Fitting a nanobody to a charged site on an EVE domain

A protein surface that mixes charged side chains with exposed backbone and small nonpolar patches poses a chemical problem. A binder must displace water from it, and polar groups that lose water need new partners. The target here, an EVE domain-containing protein, offered such a site across several strands and the neighboring loops and helices.

Target sequence: MPYAIKAEIEDPQAETFVFAAQKTMYGGKHIAEGDVVYLFASENEGGQGLVARGVVTSSEATPRRPDLERQTPRASVSVRRTALATRRLGRDELKRFKDWQDGRPETELNFKFYRQATNKIIGVSDKASEFLDSFF

Starting nanobody sequence: QLQLVETGGGLVKPGGSLRLSCVVSGFTIRWRLWAWVRQAPGKELEWVSDIIGVDGTTYYADSVKGRFTISTDNAKNTLYLQMSSLKPEDTAVYYCARALRIRGLSYDYWGQGTQVTVSS

This is the structural model for those sequences.
Amino acid sequence: MPYAIKAEIEDPQAETFVFAAQKTMYGGKHIAEGDVVYLFASENEGGQGLVARGVVTSSEATPRRPDLERQTPRASVSVRRTALATRRLGRDELKRFKDWQDGRPETELNFKFYRQATNKIIGVSDKASEFLDSFF
Amino acid sequence: QLQLVETGGGLVKPGGSLRLSCVVSGFTIRWRLWAWVRQAPGKELEWVSDIIGVDGTTYYADSVKGRFTISTDNAKNTLYLQMSSLKPEDTAVYYCARALRIRGLSYDYWGQGTQVTVSS
């Protein structure tokens, strides 16, 4: 399963990215060293969506608090960039894909990243990953 | 269950060529970092090469650069190591492995290995 991260990114041209204690959803808690990952710069923090593809170089789950029954799993990851996106893809391009059952990769990405615009690590389908690859 | 199976080793004279194959099952190679590593008799493990499955980006140890080529066939879920201009110091058991770090000796799964012997 490939992965994607939407988070604050100060330098979208960086060769290395560090993401501390990010929420994980949609299988994102299984992100591990050596996984391929796509990076989205959060528009709420001034980004423009898809910026990079890379490989996870470190991954650490945030320990569960034993005093909470329900808590969203969190992970910290480091990513080495291997490619920069060459075409724009973000909220403005994805937000119109709202037919949640149409099986489109755009709809999956809109659902996972922009229905609730919180920063997070997600698992993505092979179909969504192939779609993302067309932007590199 | 993730399995890695190496084939293609053998005895070859110096200057010769071999192609190693690593068939991967239980995981799609496209979404990970993969490596070839080797261990010569009485020596520590040595990193040989890495490849990123999604785009074919490669890295090589200085000792093999220009002589070895790592590649993938994502449709066959298979890694390859094309070895040419082989030297006696290339004699080792070669392993394919699922890598945790670029240019590192950190792996969570690997195969049984295939013997390569370079001798007159």

Nothing was measured in a laboratory: all structures were predicted, and each effect was judged from the computed interface.

In the starting design, CDR1 laid the backbone of binder W31 and L33 against target V36 and G34, while binder R30 and R32 paired with target D133 and D35. CDR2 reached target V36, R53, V55 and T82, and CDR3 touched target E33 and R80. Below, residues belong to the binder unless assigned to the target.

The first mutant, L33N/V54R, replaced a leucine whose backbone bonded to target G34 and a valine resting on target V36 and R53. It was disfavored by the calculation relative to the start. No reliable binding geometry emerged, so neither mutation could be singled out.

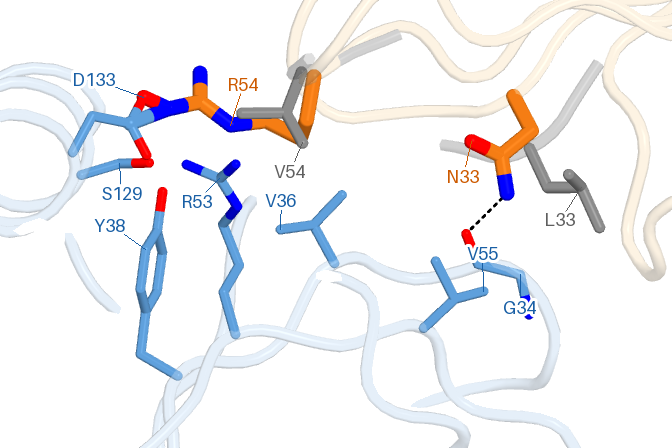
V54R and L33N are shown near target G34, V36 and R53, with old side chains in gray, new ones in orange and target residues in blue. The close-ups each come from a single predicted structure, whose polar contacts are dashed; the description keeps to bonds found in a majority of the models.

R32L/I52L/V54Y changed the arginine paired with target D35, the isoleucine against target V55 and T82, and again V54. The calculation disfavored it and could not place the binder with confidence. A lost salt bridge or crowding by tyrosine may have contributed.

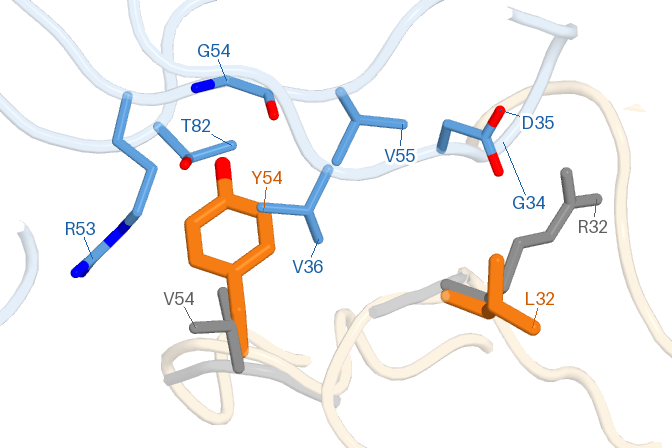
R32L and V54Y are overlaid on the earlier pose near target D35, V36 and R53.

R32K/L33I/A99S altered two residues that contacted target G34, along with an alanine that only grazed target E33 and G34. This mutant was disfavored, and its placement was uncertain. Keeping the charge at 32 and the nonpolar character at 33 was not enough in this combination.

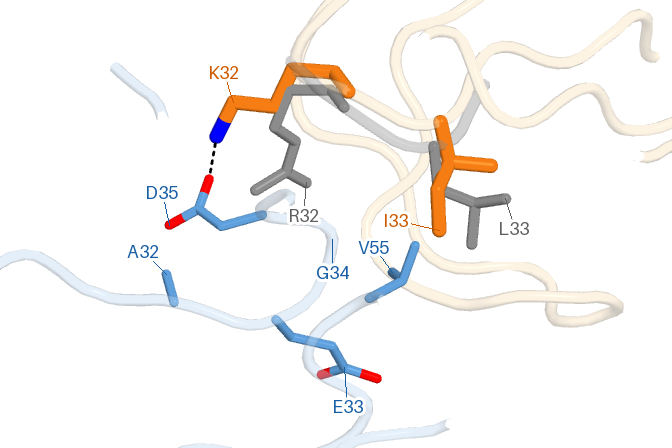
R32K and L33I appear beside target E33, G34 and D35.

In L33T/V54K, threonine replaced the leucine bonded to target G34, and lysine replaced the valine on target V36 and R53. The calculation disfavored the pair and gave no dependable contacts. A positive charge near target R53 was one plausible cost.

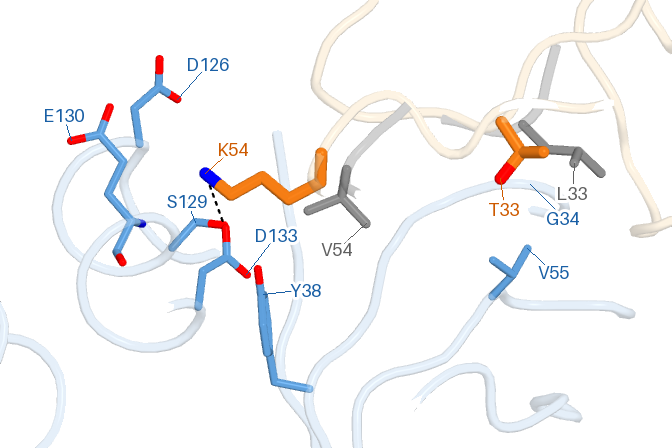
V54K and L33T are drawn with target G34, Y38, V55 and D133.

W31R/L100Y exchanged the tryptophan lying against target P2, D126 and S129 and the leucine touching target E33. It was disfavored, with no settled arrangement of the two proteins. Losing the broad indole ring may have mattered, though that change was not isolated.

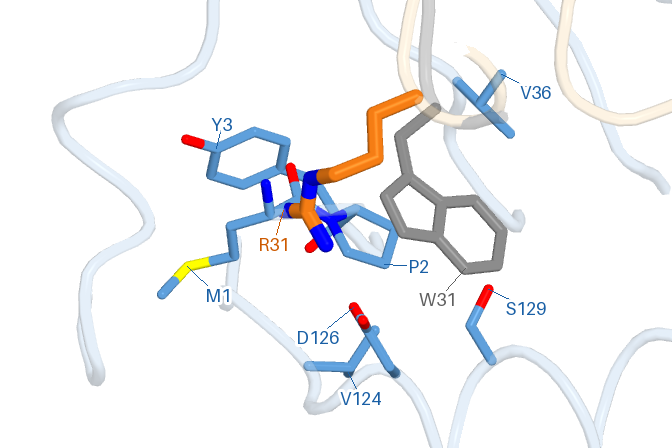
W31R is superimposed on the earlier pose among target P2, D126 and S129.

L33V/D55E shortened the residue bonded to target G34 and lengthened the acid paired with target R53. The calculation disfavored it, leaving the start as the best design so far. Without a trustworthy complex, the contacts offered no explanation.

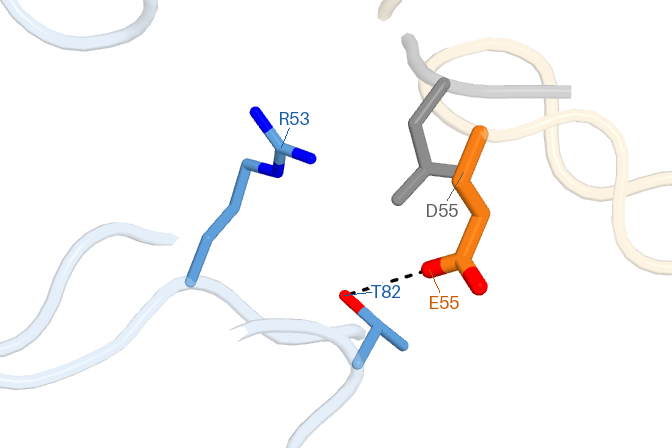
D55E is shown with target R53 and T82.

The single mutation L100R replaced the CDR3 leucine that leaned on target E33. It was favored by the calculation and carried forward. Arginine kept that contact and added a salt bridge, and neighboring R101 also gained a bridge to target E33. The likely reason was that arginine, like leucine, has a hydrocarbon stretch for packing, but also ends in a charge that complements the acid.

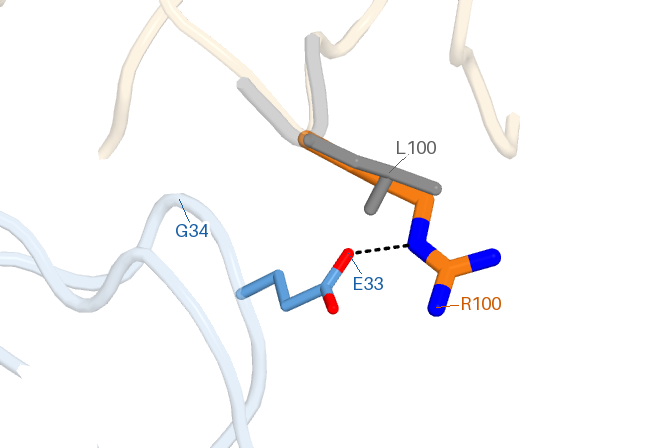
L100R appears next to target E33 and G34.

On this new background, F27L/V54Q/R101H changed a phenylalanine brushing target M1, the valine on target V36 and R53, and the arginine bonded to target E33 and the backbone of target T57. The mutant was strongly disfavored and could not be reliably positioned. Histidine, mostly uncharged at neutral pH, may have been a poor partner for the acid, but the other mutations could also have been responsible.

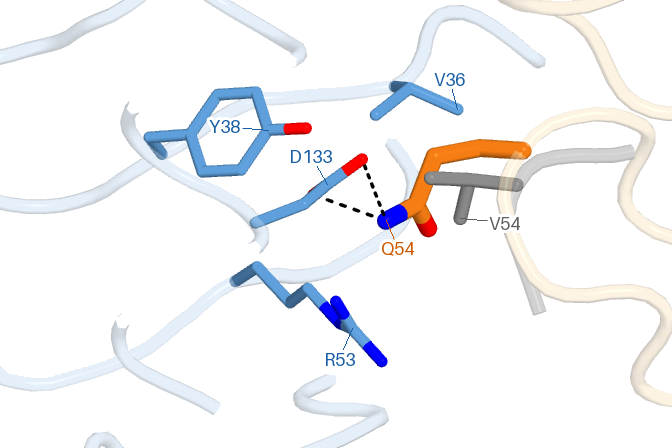
V54Q is drawn among target V36, Y38, R53 and D133.

R32D reversed the charge of a residue that bonded to the backbone of target E33, lay along target G34 and paired with target D35. The calculation strongly disfavored it. No credible complex was predicted, but repulsion between the new aspartate and target D35 was a reasonable inference.

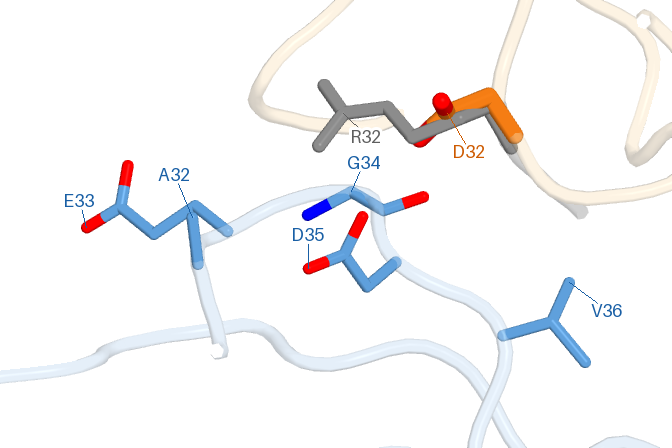
R32D is overlaid on the earlier pose beside target E33, G34 and D35.

L33Y put an aromatic ring in place of the leucine that both touched and hydrogen-bonded to target G34. It too was strongly disfavored, and the binding geometry was left unresolved. Tyrosine offers the same backbone groups as leucine, so the cost probably came from accommodating its side chain.

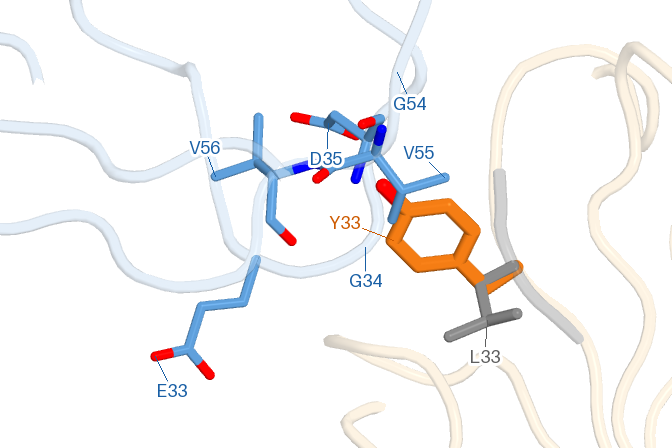
L33Y is laid onto the earlier pose near target E33, G34 and V55.

R32S/R100L replaced the arginines paired with target D35 and E33. The calculation disfavored this mutant by a wide margin and found no convincing placement. Undoing L100R presumably explained part of the loss, and removing a second positive charge from the same acidic stretch may have added to it.

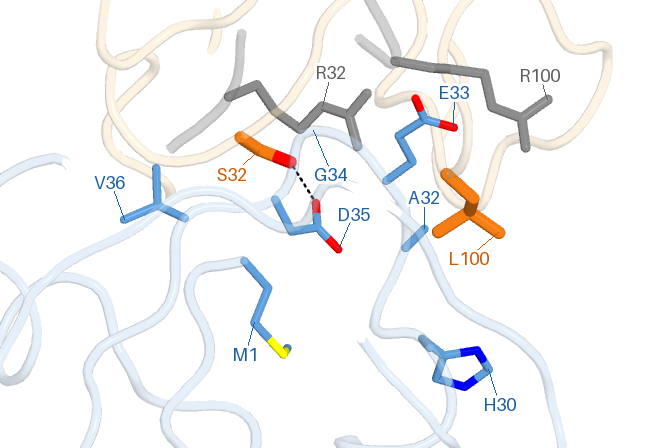
R32S and R100L are shown with target E33, G34 and D35.

W31H put a smaller ring where tryptophan contacted target P2, D126, S129 and E130. The calculation neither favored nor disfavored it appreciably, and tryptophan was retained. Histidine lost the packing against the helix but preserved the contact with target P2, the backbone bond to target V36 and a hydrogen bond to target D126. Those shared interactions may have mattered more than ring size.

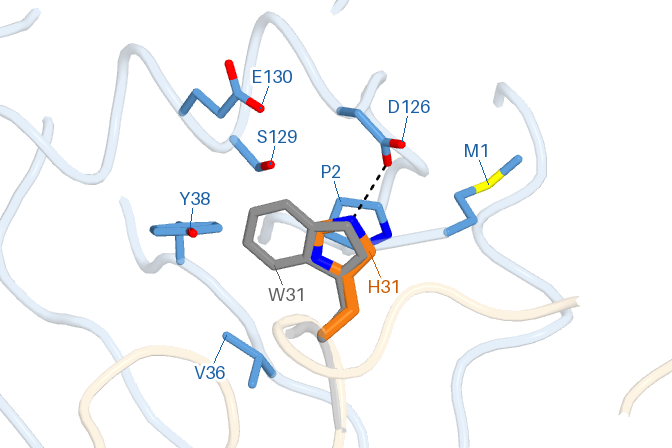
W31H appears among target P2, V36, D126, S129 and E130.

R32S/R101K changed the arginine paired with target D35 and the one bonded to target E33 and T57. This mutant was favored and became the best design so far. Serine hydrogen-bonded to target D35, while lysine lay against target E33 and kept the salt bridge. The binder shifted, bringing F27 onto target M1, W31 onto target V36 and T28 into a hydrogen bond with target D126. In exchange, L33 lost its backbone bond, and W31 and V54 stopped packing against target D126 and R53, respectively. Lysine may have suited the shifted arrangement, but neither mutation was tested alone.

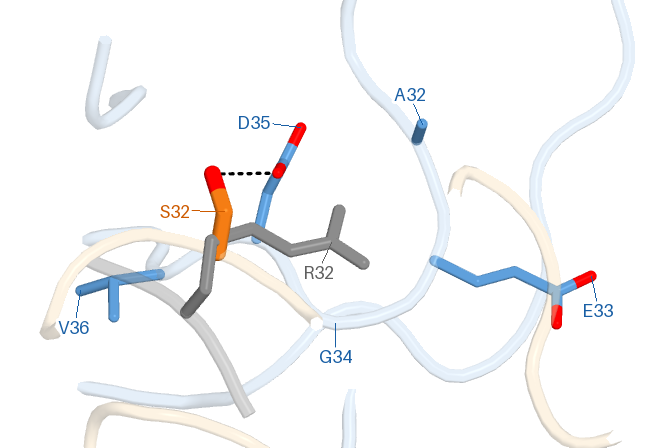
R32S is drawn beside target E33, G34 and D35.

R30K/T57I replaced the arginine paired with target D133 and a CDR2 threonine that scarcely reached target R80. The calculation disfavored it. Lysine bridged to both target E130 and D133, isoleucine met target T82, and W31 gained contact with target Y38 and E130. As the binder moved, however, S32 traded target D35 for the backbone of target G34, and F27 and L33 left target M1 and E33. These losses apparently outweighed the gains.

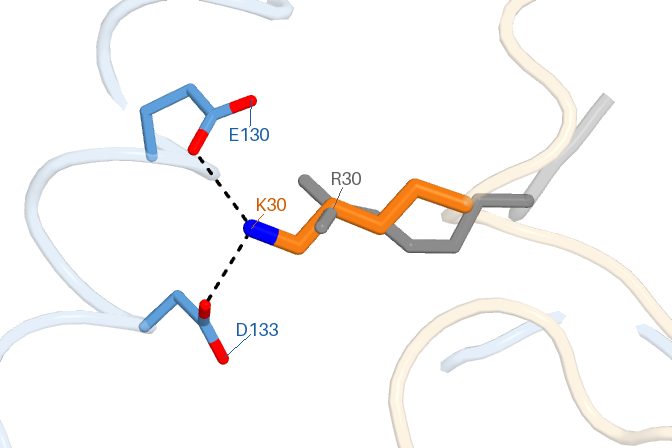
R30K is shown with target E130 and D133.

T57I alone changed only that threonine at the edge of target R80. It was strongly disfavored. Isoleucine again met target T82, and the binder again shifted, separating S32 from target D35 and F27 from target M1. Comparison with the preceding mutant suggested that R30K had softened the loss, perhaps through its additional salt bridge.

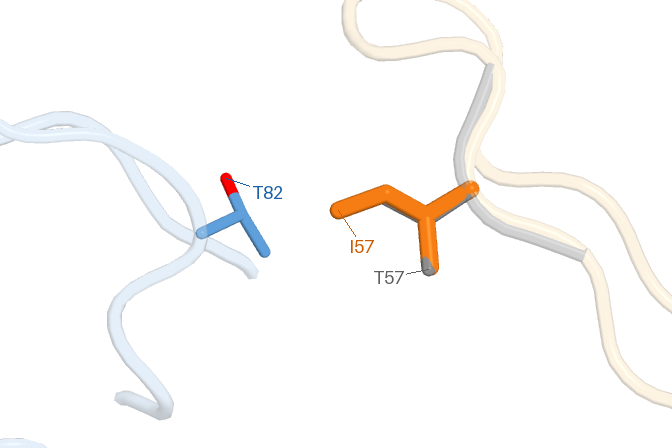
T57I appears near target T82, with the old binder laid onto the new pose.

T28N/L33D altered the threonine bonded to target D126 and the leucine now resting on target E33. The calculation strongly disfavored the pair, yielding no reliable contacts. An aspartate so close to target E33 and D35 may have been repelled, although T28N could have shared the blame.

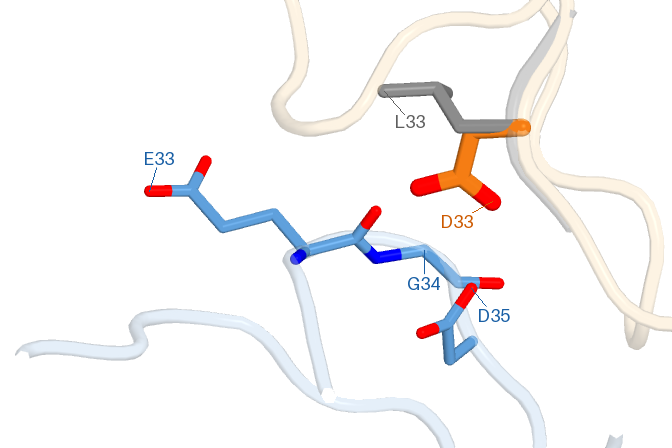
L33D is superimposed on the earlier pose by target E33, G34 and D35.

R30K/S32R/T57I changed the arginine paired with target D133, the serine bonded to target D35 and the threonine near target R80. It was favored by the calculation, and all three mutations were carried forward. K30 bridged to target E130 and D133, I57 touched target T82, and R32 recovered its salt bridge to target D35 and its bond to the backbone of target E33. With the accompanying shift, L33 left target E33 and regained its backbone bond to target G34, W31 moved its packing from target V36 to Y38 and E130, and F27 left target M1. Only residue 32 distinguished this mutant from the disfavored R30K/T57I, so arginine made the difference in that setting, probably by securing CDR1 where serine had lost hold of the acid.

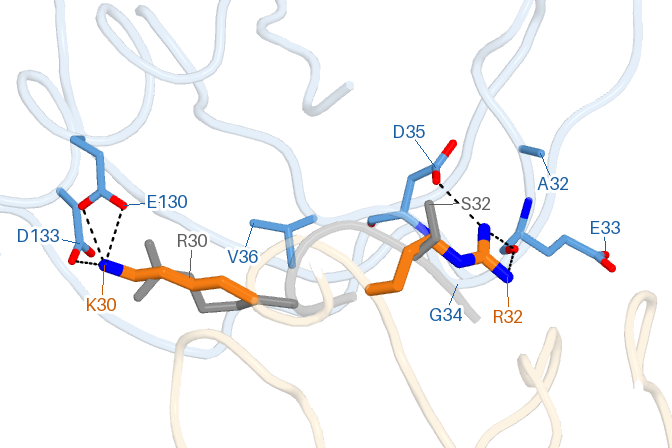
S32R and R30K are drawn with target E33, D35, E130 and D133.

I57V/I102L trimmed the isoleucine on target T82 and reshaped the one on target R80. The calculation strongly disfavored it. Leucine still touched target R80, but valine made no consistent contact, and the links from T28 to target D126 and from K101 to target E33 disappeared. Small changes in shape seemed to spread across the interface, though the share of each mutation was unknown.

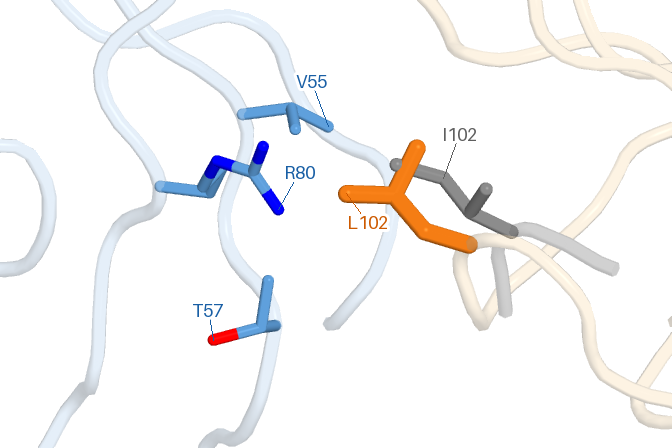
I102L is shown near target V55, T57 and R80.

The best design overall differed from the start by R30K/T57I/L100R/R101K. The calculation strongly favored it over the start and predicted its interface with confidence.

Final sequence: QLQLVETGGGLVKPGGSLRLSCVVSGFTIKWRLWAWVRQAPGKELEWVSDIIGVDGITYYADSVKGRFTISTDNAKNTLYLQMSSLKPEDTAVYYCARARKIRGLSYDYWGQGTQVTVSS

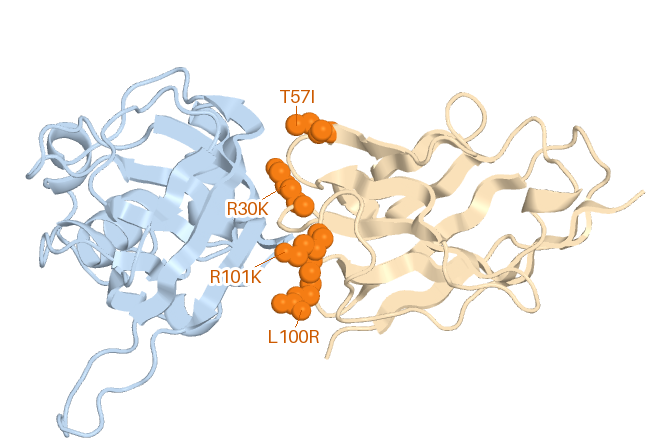
The whole final complex is shown with the target in pale blue, the binder in pale orange and the side chains that differ from the start as orange spheres.

Taken together, the predictions favored a binder that met this target's acids with long, positive side chains: arginine at 100 and lysine or arginine at 101 for target E33, arginine at 32 for target D35, and lysine at 30 for target E130 and D133. Serine served at 32 in only one combination. Between these charges, the preferred CDR1 held its backbone against target G34 and V36, with leucine at 33 and a hydrogen-bonding ring, tryptophan or histidine, at 31. T28 supplied a hydrogen bond to target D126, and D55 an acid for target R53.

The remaining modelled packing came from branched nonpolar residues at 52, 54, 57 and 102, with isoleucine at 57 favored only alongside both K30 and R32. The predictions argued most directly against aspartate at 32 and tyrosine at 33. Every mutant that replaced L33 or V54 was disfavored, usually with other mutations present, so keeping both was the cautious choice for predicted binding.